Client: The target is a DUF4303 domain-containing protein from Janthinobacterium.

Target sequence: MSTAAEFFHAILRAAIDEIKSRNISVYTFAFCHDHAARAVSVCVDTKASSQHSVQESNAVSLEYFMEALADGDLKEASQWPANGGRSLTLADFALLHIARQEIGDVRVNKQFHLQMLRAVMAFQDEIATLSQEPAELLLTCSGVDEEVEYVWSLPQVVQQ

Starting minibinder: RRERLLERRRRQRARQLRPAGNRIVVVVSAASSAEEAMEKMDTALDFAEETGIEVEVVLITAA

Predicted complex (target, then binder):
Amino acid sequence: MSTAAEFFHAILRAAIDEIKSRNISVYTFAFCHDHAARAVSVCVDTKASSQHSVQESNAVSLEYFMEALADGDLKEASQWPANGGRSLTLADFALLHIARQEIGDVRVNKQFHLQMLRAVMAFQDEIATLSQEPAELLLTCSGVDEEVEYVWSLPQVVQQ
Amino acid sequence: RRERLLERRRRQRARQLRPAGNRIVVVVSAASSAEEAMEKMDTALDFAEETGIEVEVVLITAA
Repeated sequence: MSTAAEFFHAILRAAIDEIKSRNISVYTFAFCHDHAARAVSVCVDTKASSQHSVQESNAVSLEYFMEALADGDLKEASQWPANGGRSLTLADFALLHIARQEIGDVRVNKQFHLQMLRAVMAFQDEIATLSQEPAELLLTCSGVDEEVEYVWSLPQVVQQ
Repeated sequence: RRERLLERRRRQRARQLRPAGNRIVVVVSAASSAEEAMEKMDTALDFAEETGIEVEVVLITAA
């Protein structure tokens, strides 16, 4: 039986190779665990895809915000603020379920998710080569909620 | 349609923080049990100890 680390490294290797073959610039990289399917995969988003998702969501949010105002329901209106950042909703990412593998009988616990984080960190420099703008690249990992739950960026020099 | 958009918006609203410098952001749902939240924090703290990265926590509501 392979260790969790060997299992995760194989998935990340295959995902990086596939992403390279597609010649895209990664904006958000997600290492994902699907609890119900007992599978692990990679999802990546591009900047253009993220911008489209945010624009679409904000347009719909504005519609519901205005509807709530017309009804005089300020509490409901407060539920529809605009997103000024990027999309972090995995289902909206440009490429889903890259290099997906079923986990078999491996126990899913704290050590499982810690090993996922370790694996992404081990590949961090190579994942950075998938981005034309590494300063904006987000590295993410899913957790118990099956969404992006751990988010970090590449180390940056602090300017005065 | 509205319900799906509310769920999407809750996730995006809470995730507008951009990690600064050498930090890992841990997203914790207010609807999570204390045990689930503590397990995420223990995971992040172990990771931070071995890598030198600092931990920042963002709470999201399940409204």

Consultant: All structures and binding effects here come from computation, not measurement.

Client: Give me a call on R11K: keep, cut, or indifferent?

Consultant: Cut; predicted binding worsens. R11, in the binder's first helix, rests against target E147, which lysine only grazes. The charge is unchanged, so arginine's reach probably matters.

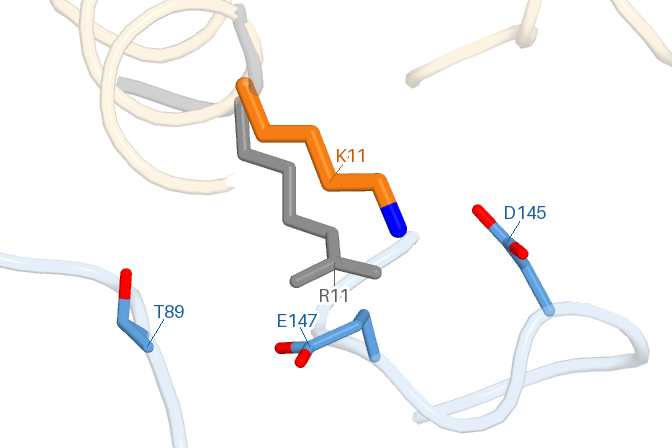
R11K near target T89, D145 and E147, with the old side chain gray, the new orange and the target blue. The close-ups each come from a single predicted structure, whose polar contacts are dashed; some don't hold up in repeat predictions, and the text doesn't count them.

Client: Does the L5Y, V25A variant lose affinity?

Consultant: No, predicted affinity is preserved, and the parent stays. Position 5 loses contact with target Y64, but alanine keeps the binder strand's hydrogen bond to target V151, which needs only backbone atoms.

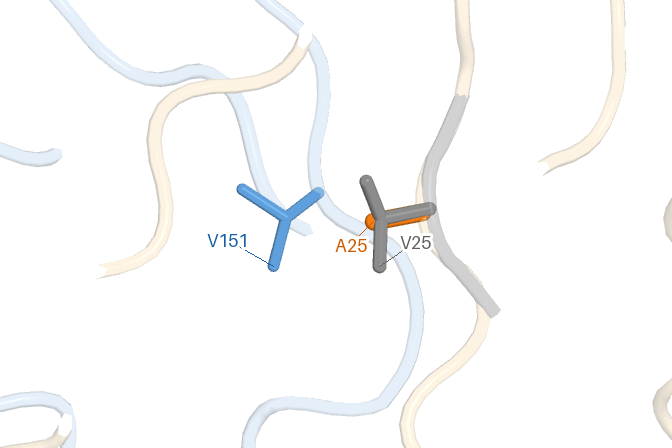
V25A beside target V151.

Client: Does I53R reduce the binder's hold?

Consultant: No, the modelled hold becomes firmer, making this the parent. The loop isoleucine has no lasting contact, whereas arginine lies against target W152 and hydrogen-bonds to the S153 backbone. Binder F47 also gains contact with W152. A long side chain with a donor tip seems suited to an aromatic ring beside exposed backbone.

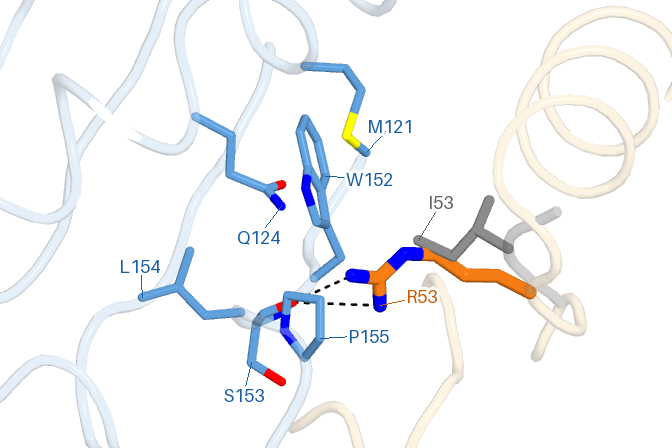
I53R near target W152 and S153.

Client: Keep or cut E3Q, E7D and A44P together?

Consultant: Cut; predicted binding worsens sharply. Position 3 loses a faint contact with target Y64, and the shorter D7 loses target S57, V60, Y64 and W80. P44 still meets target Y150, but proline may distort the binder's second helix. The blame cannot be divided.

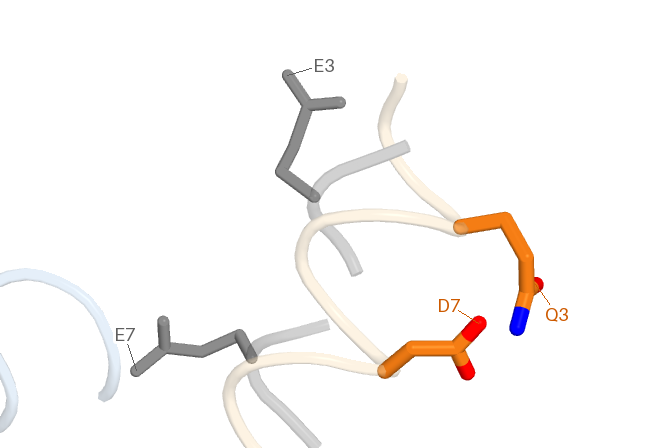
E7D and E3Q, with the old binder laid onto the new pose and no target residue close enough to draw.

Client: Do R4K and E50Q cost affinity?

Consultant: No, computed affinity is about level, so the parent stands. K4 stays against target Y64 and W80, switching its salt bridge from E67 to E76. Q50 replaces a salt bridge to target R118 with a hydrogen bond. Both keep a polar partner, which may explain the tolerance.

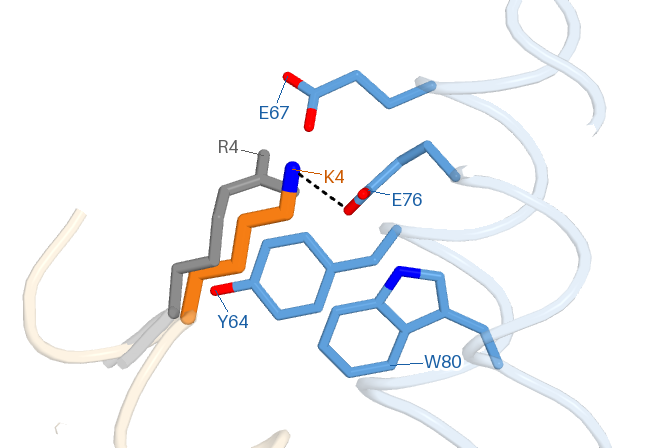
R4K among target Y64, E67, E76 and W80.

Client: Does V26W loosen the hold?

Consultant: Yes, the predicted hold is reduced, so it is dropped. This strand valine touches target Y150; tryptophan adds E149, while binder D42 loses target K110. The bulk may shift the fit, though the contacts give no clear cause.

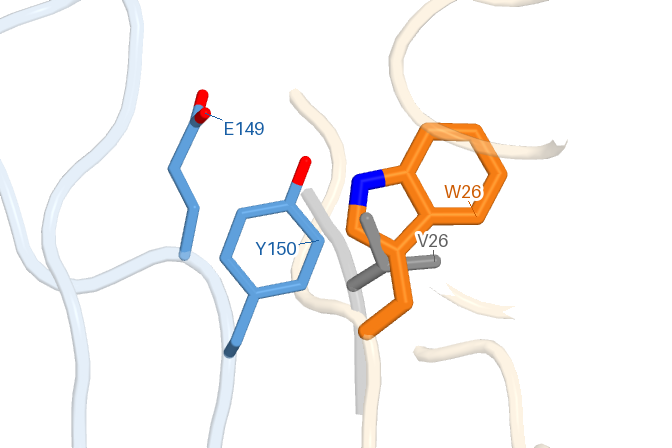
V26W beside target E149 and Y150.

Client: What is your call on E3Y?

Consultant: Indifferent; predicted binding is flat, and E3 stays. Glutamate only brushes target Y64, and tyrosine finds no lasting partner.

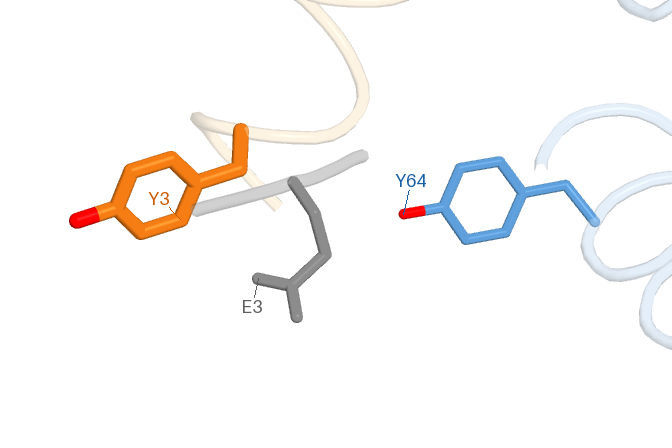
E3Y near target Y64.

Client: Does the E7L variant lose affinity?

Consultant: No, modelled affinity is preserved, with no change of parent. Leucine gives up the hydrogen bond to target S57 but still covers V60, Y64 and W80, suggesting that bond is dispensable.

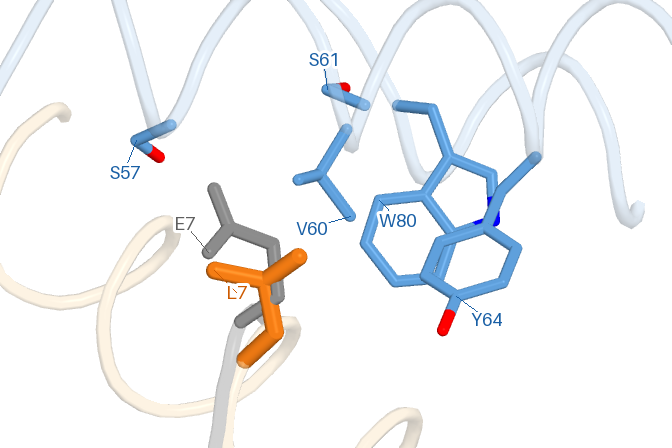
E7L among target S57, V60, Y64 and W80.

Client: Do R13Q and R53E weaken the hold?

Consultant: Yes, the predicted hold is greatly reduced, so both go. In the parent, R13 meets target E147 and the V148 backbone, while R53 engages target W152 and S153. The variant cannot be placed reliably, leaving its contacts unknown, but glutamate lacks arginine's hydrogen-bond donors.

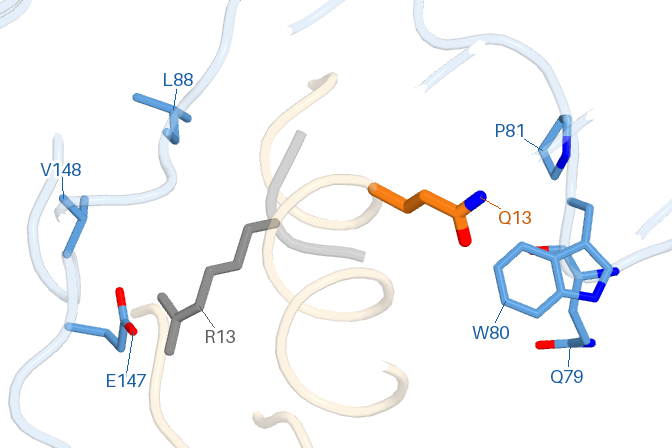
R13Q near target L88, E147 and V148, with the variant laid onto the parent's pose.

Client: Keep or cut R13N with S29Y?

Consultant: Indifferent; computed binding is flat, so neither is adopted. N13 lets go of target E147 and V148, while loop position 29 goes from grazing target D145 to contacting D145, E147 and E149. Either R13 is dispensable or the tyrosine compensates.

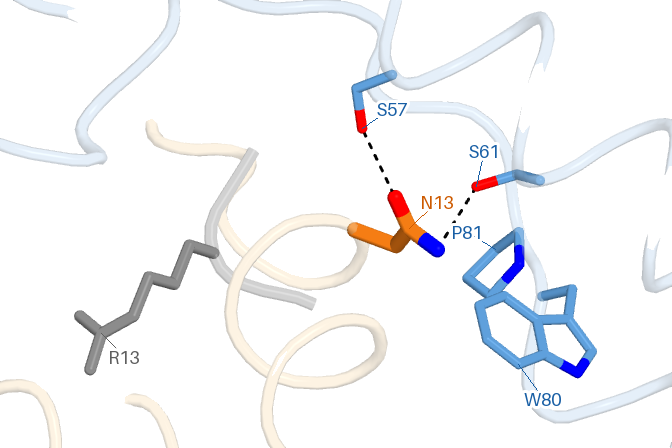
R13N near target S57, S61, W80 and P81, with the old binder laid onto the new pose.

Client: Do R4Y and R53D cost affinity?

Consultant: Yes, much predicted affinity is lost, and both are discarded. They remove the arginine bridging to target E67 and the one lying against target W152, and no dependable pose emerges. An acid at 53 is again suspect, but has not come alone.

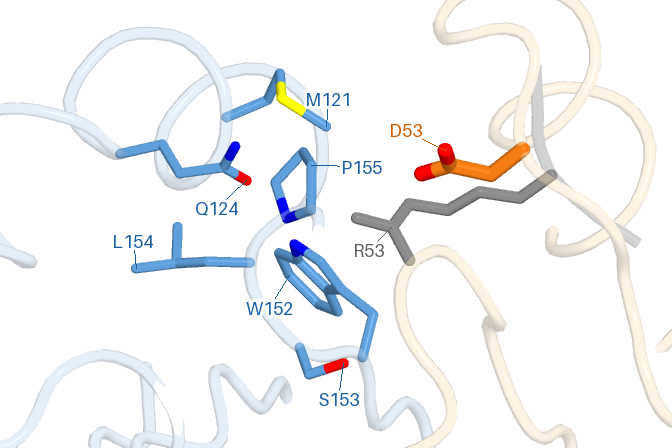
R53D near target W152 and S153.

Client: Do A14M, F47E and R53K reduce the hold?

Consultant: Yes, the modelled hold falls steeply, the pose becomes uncertain, and the parent stands. There, A14 touches target N83, F47 covers target L117, M121 and W152, and R53 shares W152. A charge on that hydrophobic patch is plausibly costly, though the other substitutions may contribute.

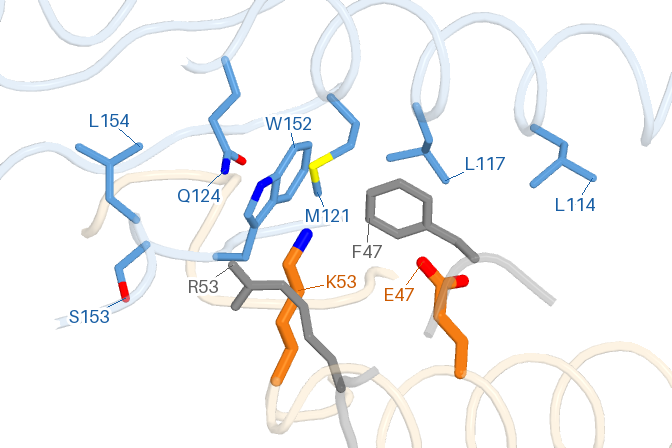
F47E and R53K near target L117, M121 and W152, with the variant laid onto the parent's pose.

Client: Your call on E7Q, I24A and F47H?

Consultant: Cut; predicted binding is far worse, with no trustworthy pose. Position 7 has already tolerated leucine, and I24 only skims target V151 and W152. That points tentatively to F47H, since histidine is more polar than the phenylalanine covering the patch.

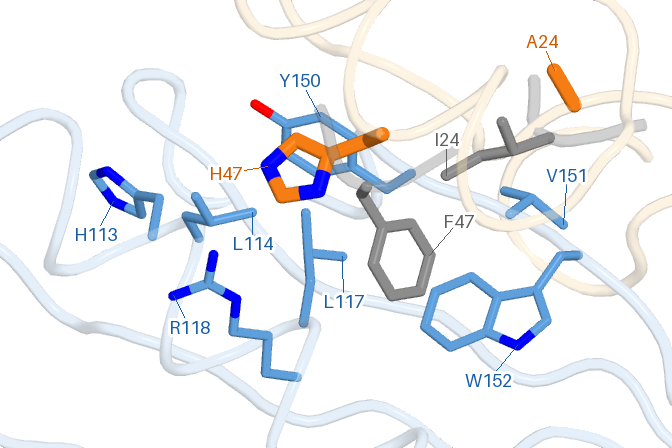
F47H and I24A near target L114, L117, Y150 and W152, with the variant laid onto the parent's pose.

Client: Does the R9Q, K40L variant lose affinity?

Consultant: No, it gains predicted affinity and becomes the parent. Position 9 has no lasting contact either way. In the second helix, L40 trades lysine's salt bridge to target E149 for a snug fit against G143, V144, E149 and Y150. Nonpolar contact probably outweighs the lost charge pair, though K40L is not isolated.

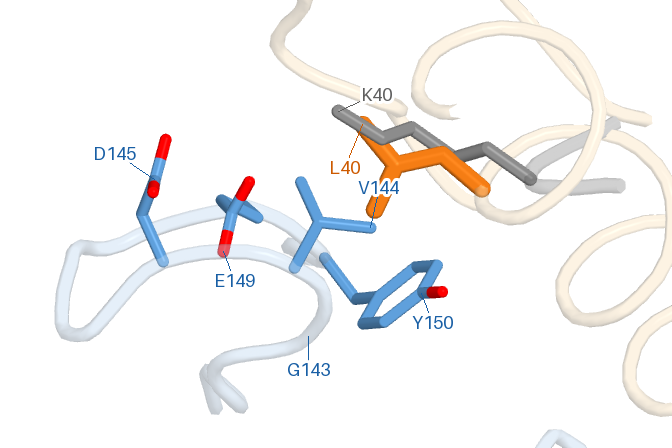
K40L among target G143, V144, E149 and Y150.

Client: Does L5F loosen the hold?

Consultant: No, the computed hold is essentially unaffected, and the parent stays. Neither side chain engages the target consistently.

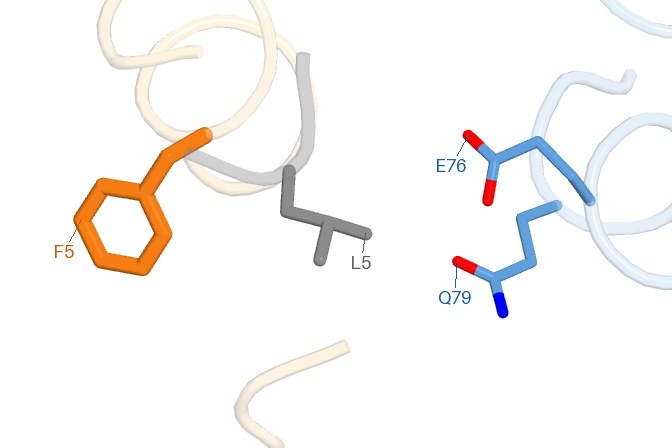
L5F near target E76 and Q79.

Client: Keep or cut P19V with V25I?

Consultant: Cut; predicted binding worsens greatly. The loop proline nestles against target L138, V151 and W152, but valine keeps only W152. I25 loses the backbone hydrogen bond to target V151. Alanine kept that bond, so extra bulk or a looser loop may be disturbing the strand pairing.

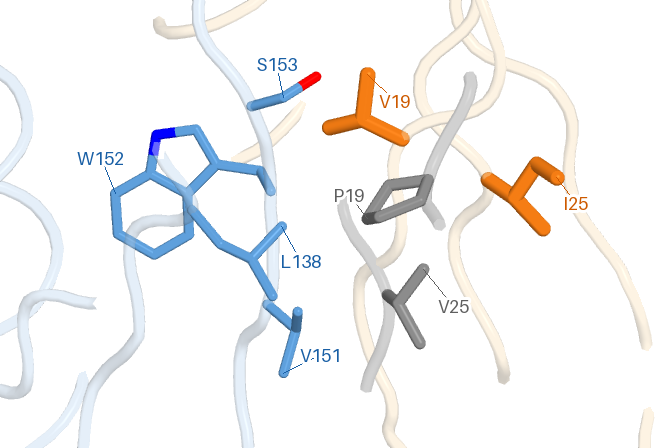
P19V and V25I near target L138, V151 and W152.

Client: Does E39R cost affinity?

Consultant: Yes, modelled affinity drops heavily, so E39 stays. Glutamate lightly touches target H113, V144 and Y150; arginine, only V144. Far away, binder E7 loses target V60 and Y64. The binder may shift, but such faint local contacts do not explain the size of the loss.

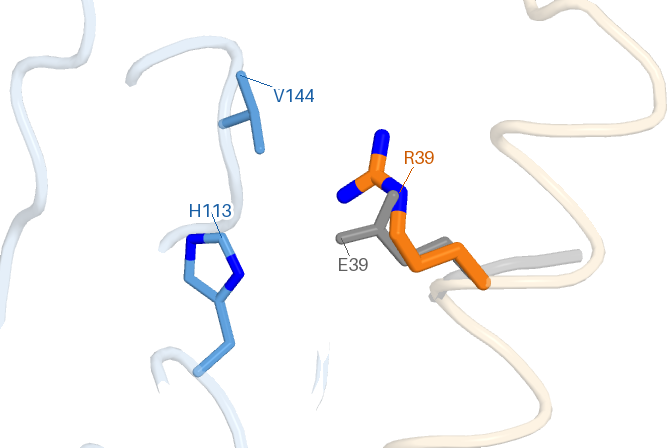
E39R near target H113 and V144.

Client: Do L5F, Q16N and S29G reduce the hold?

Consultant: No, the predicted hold becomes firmer, and all three are carried forward. Positions 5 and 29 stay clear of the target, while N16 only skims target G84, G85 and R86, where glutamine sat against both glycines. L5F alone is neutral, hinting at the loop substitutions, but the contacts do not explain the gain.

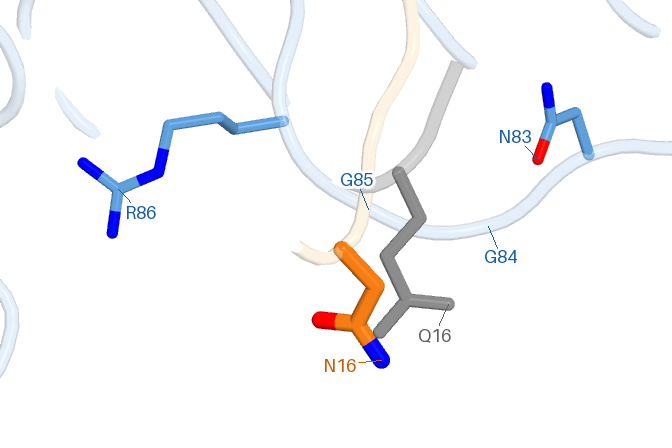
Q16N beside target N83, G84, G85 and R86.

Client: Which design is best overall?

Consultant: That last one, carrying L5F, R9Q, Q16N, S29G, K40L and I53R. It is predicted to bind far better than the start, with a confidently modelled interface.

Final sequence: RRERFLERQRRQRARNLRPAGNRIVVVVGAASSAEEAMELMDTALDFAEETGREVEVVLITAA

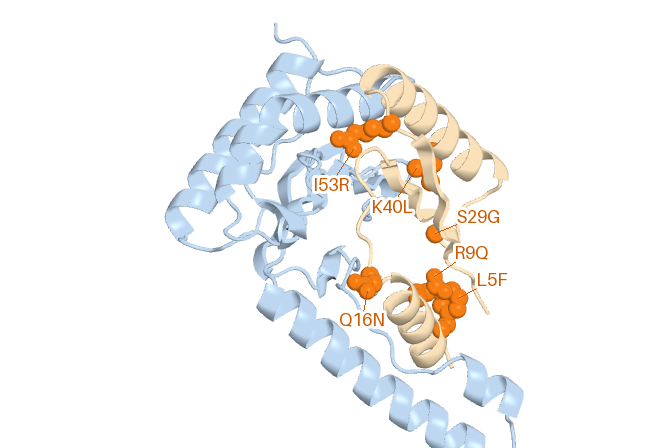
The final complex, with the target pale blue, the binder pale orange and side chains that differ from the start as orange spheres.

Client: What does this target want from a binder?

Consultant: The predictions favor nonpolar side chains on its hydrophobic surfaces: binder F47 over target L114, L117, M121 and W152, binder L40 against target V144 and Y150, and binder P19 by target L138 and W152. They favor arginine at 53, reaching target W152 and the S153 backbone, and a binder strand pairing through V25 and V27 with target V151 and E149.

In the first helix, they favor arginine over lysine at 11, a positive side chain at 4, and glutamate or leucine at 7 to cover target Y64 and W80. Binder E50 pairs with target R118, though glutamine appears tolerated, and positions 3 and 5 seem permissive.

The predictions argue against tryptophan at 26 and arginine at 39. Less certainly, because these come with other substitutions, they disfavor acids at 53, polar residues at 47, proline at 44, aspartate at 7, and P19V combined with V25I.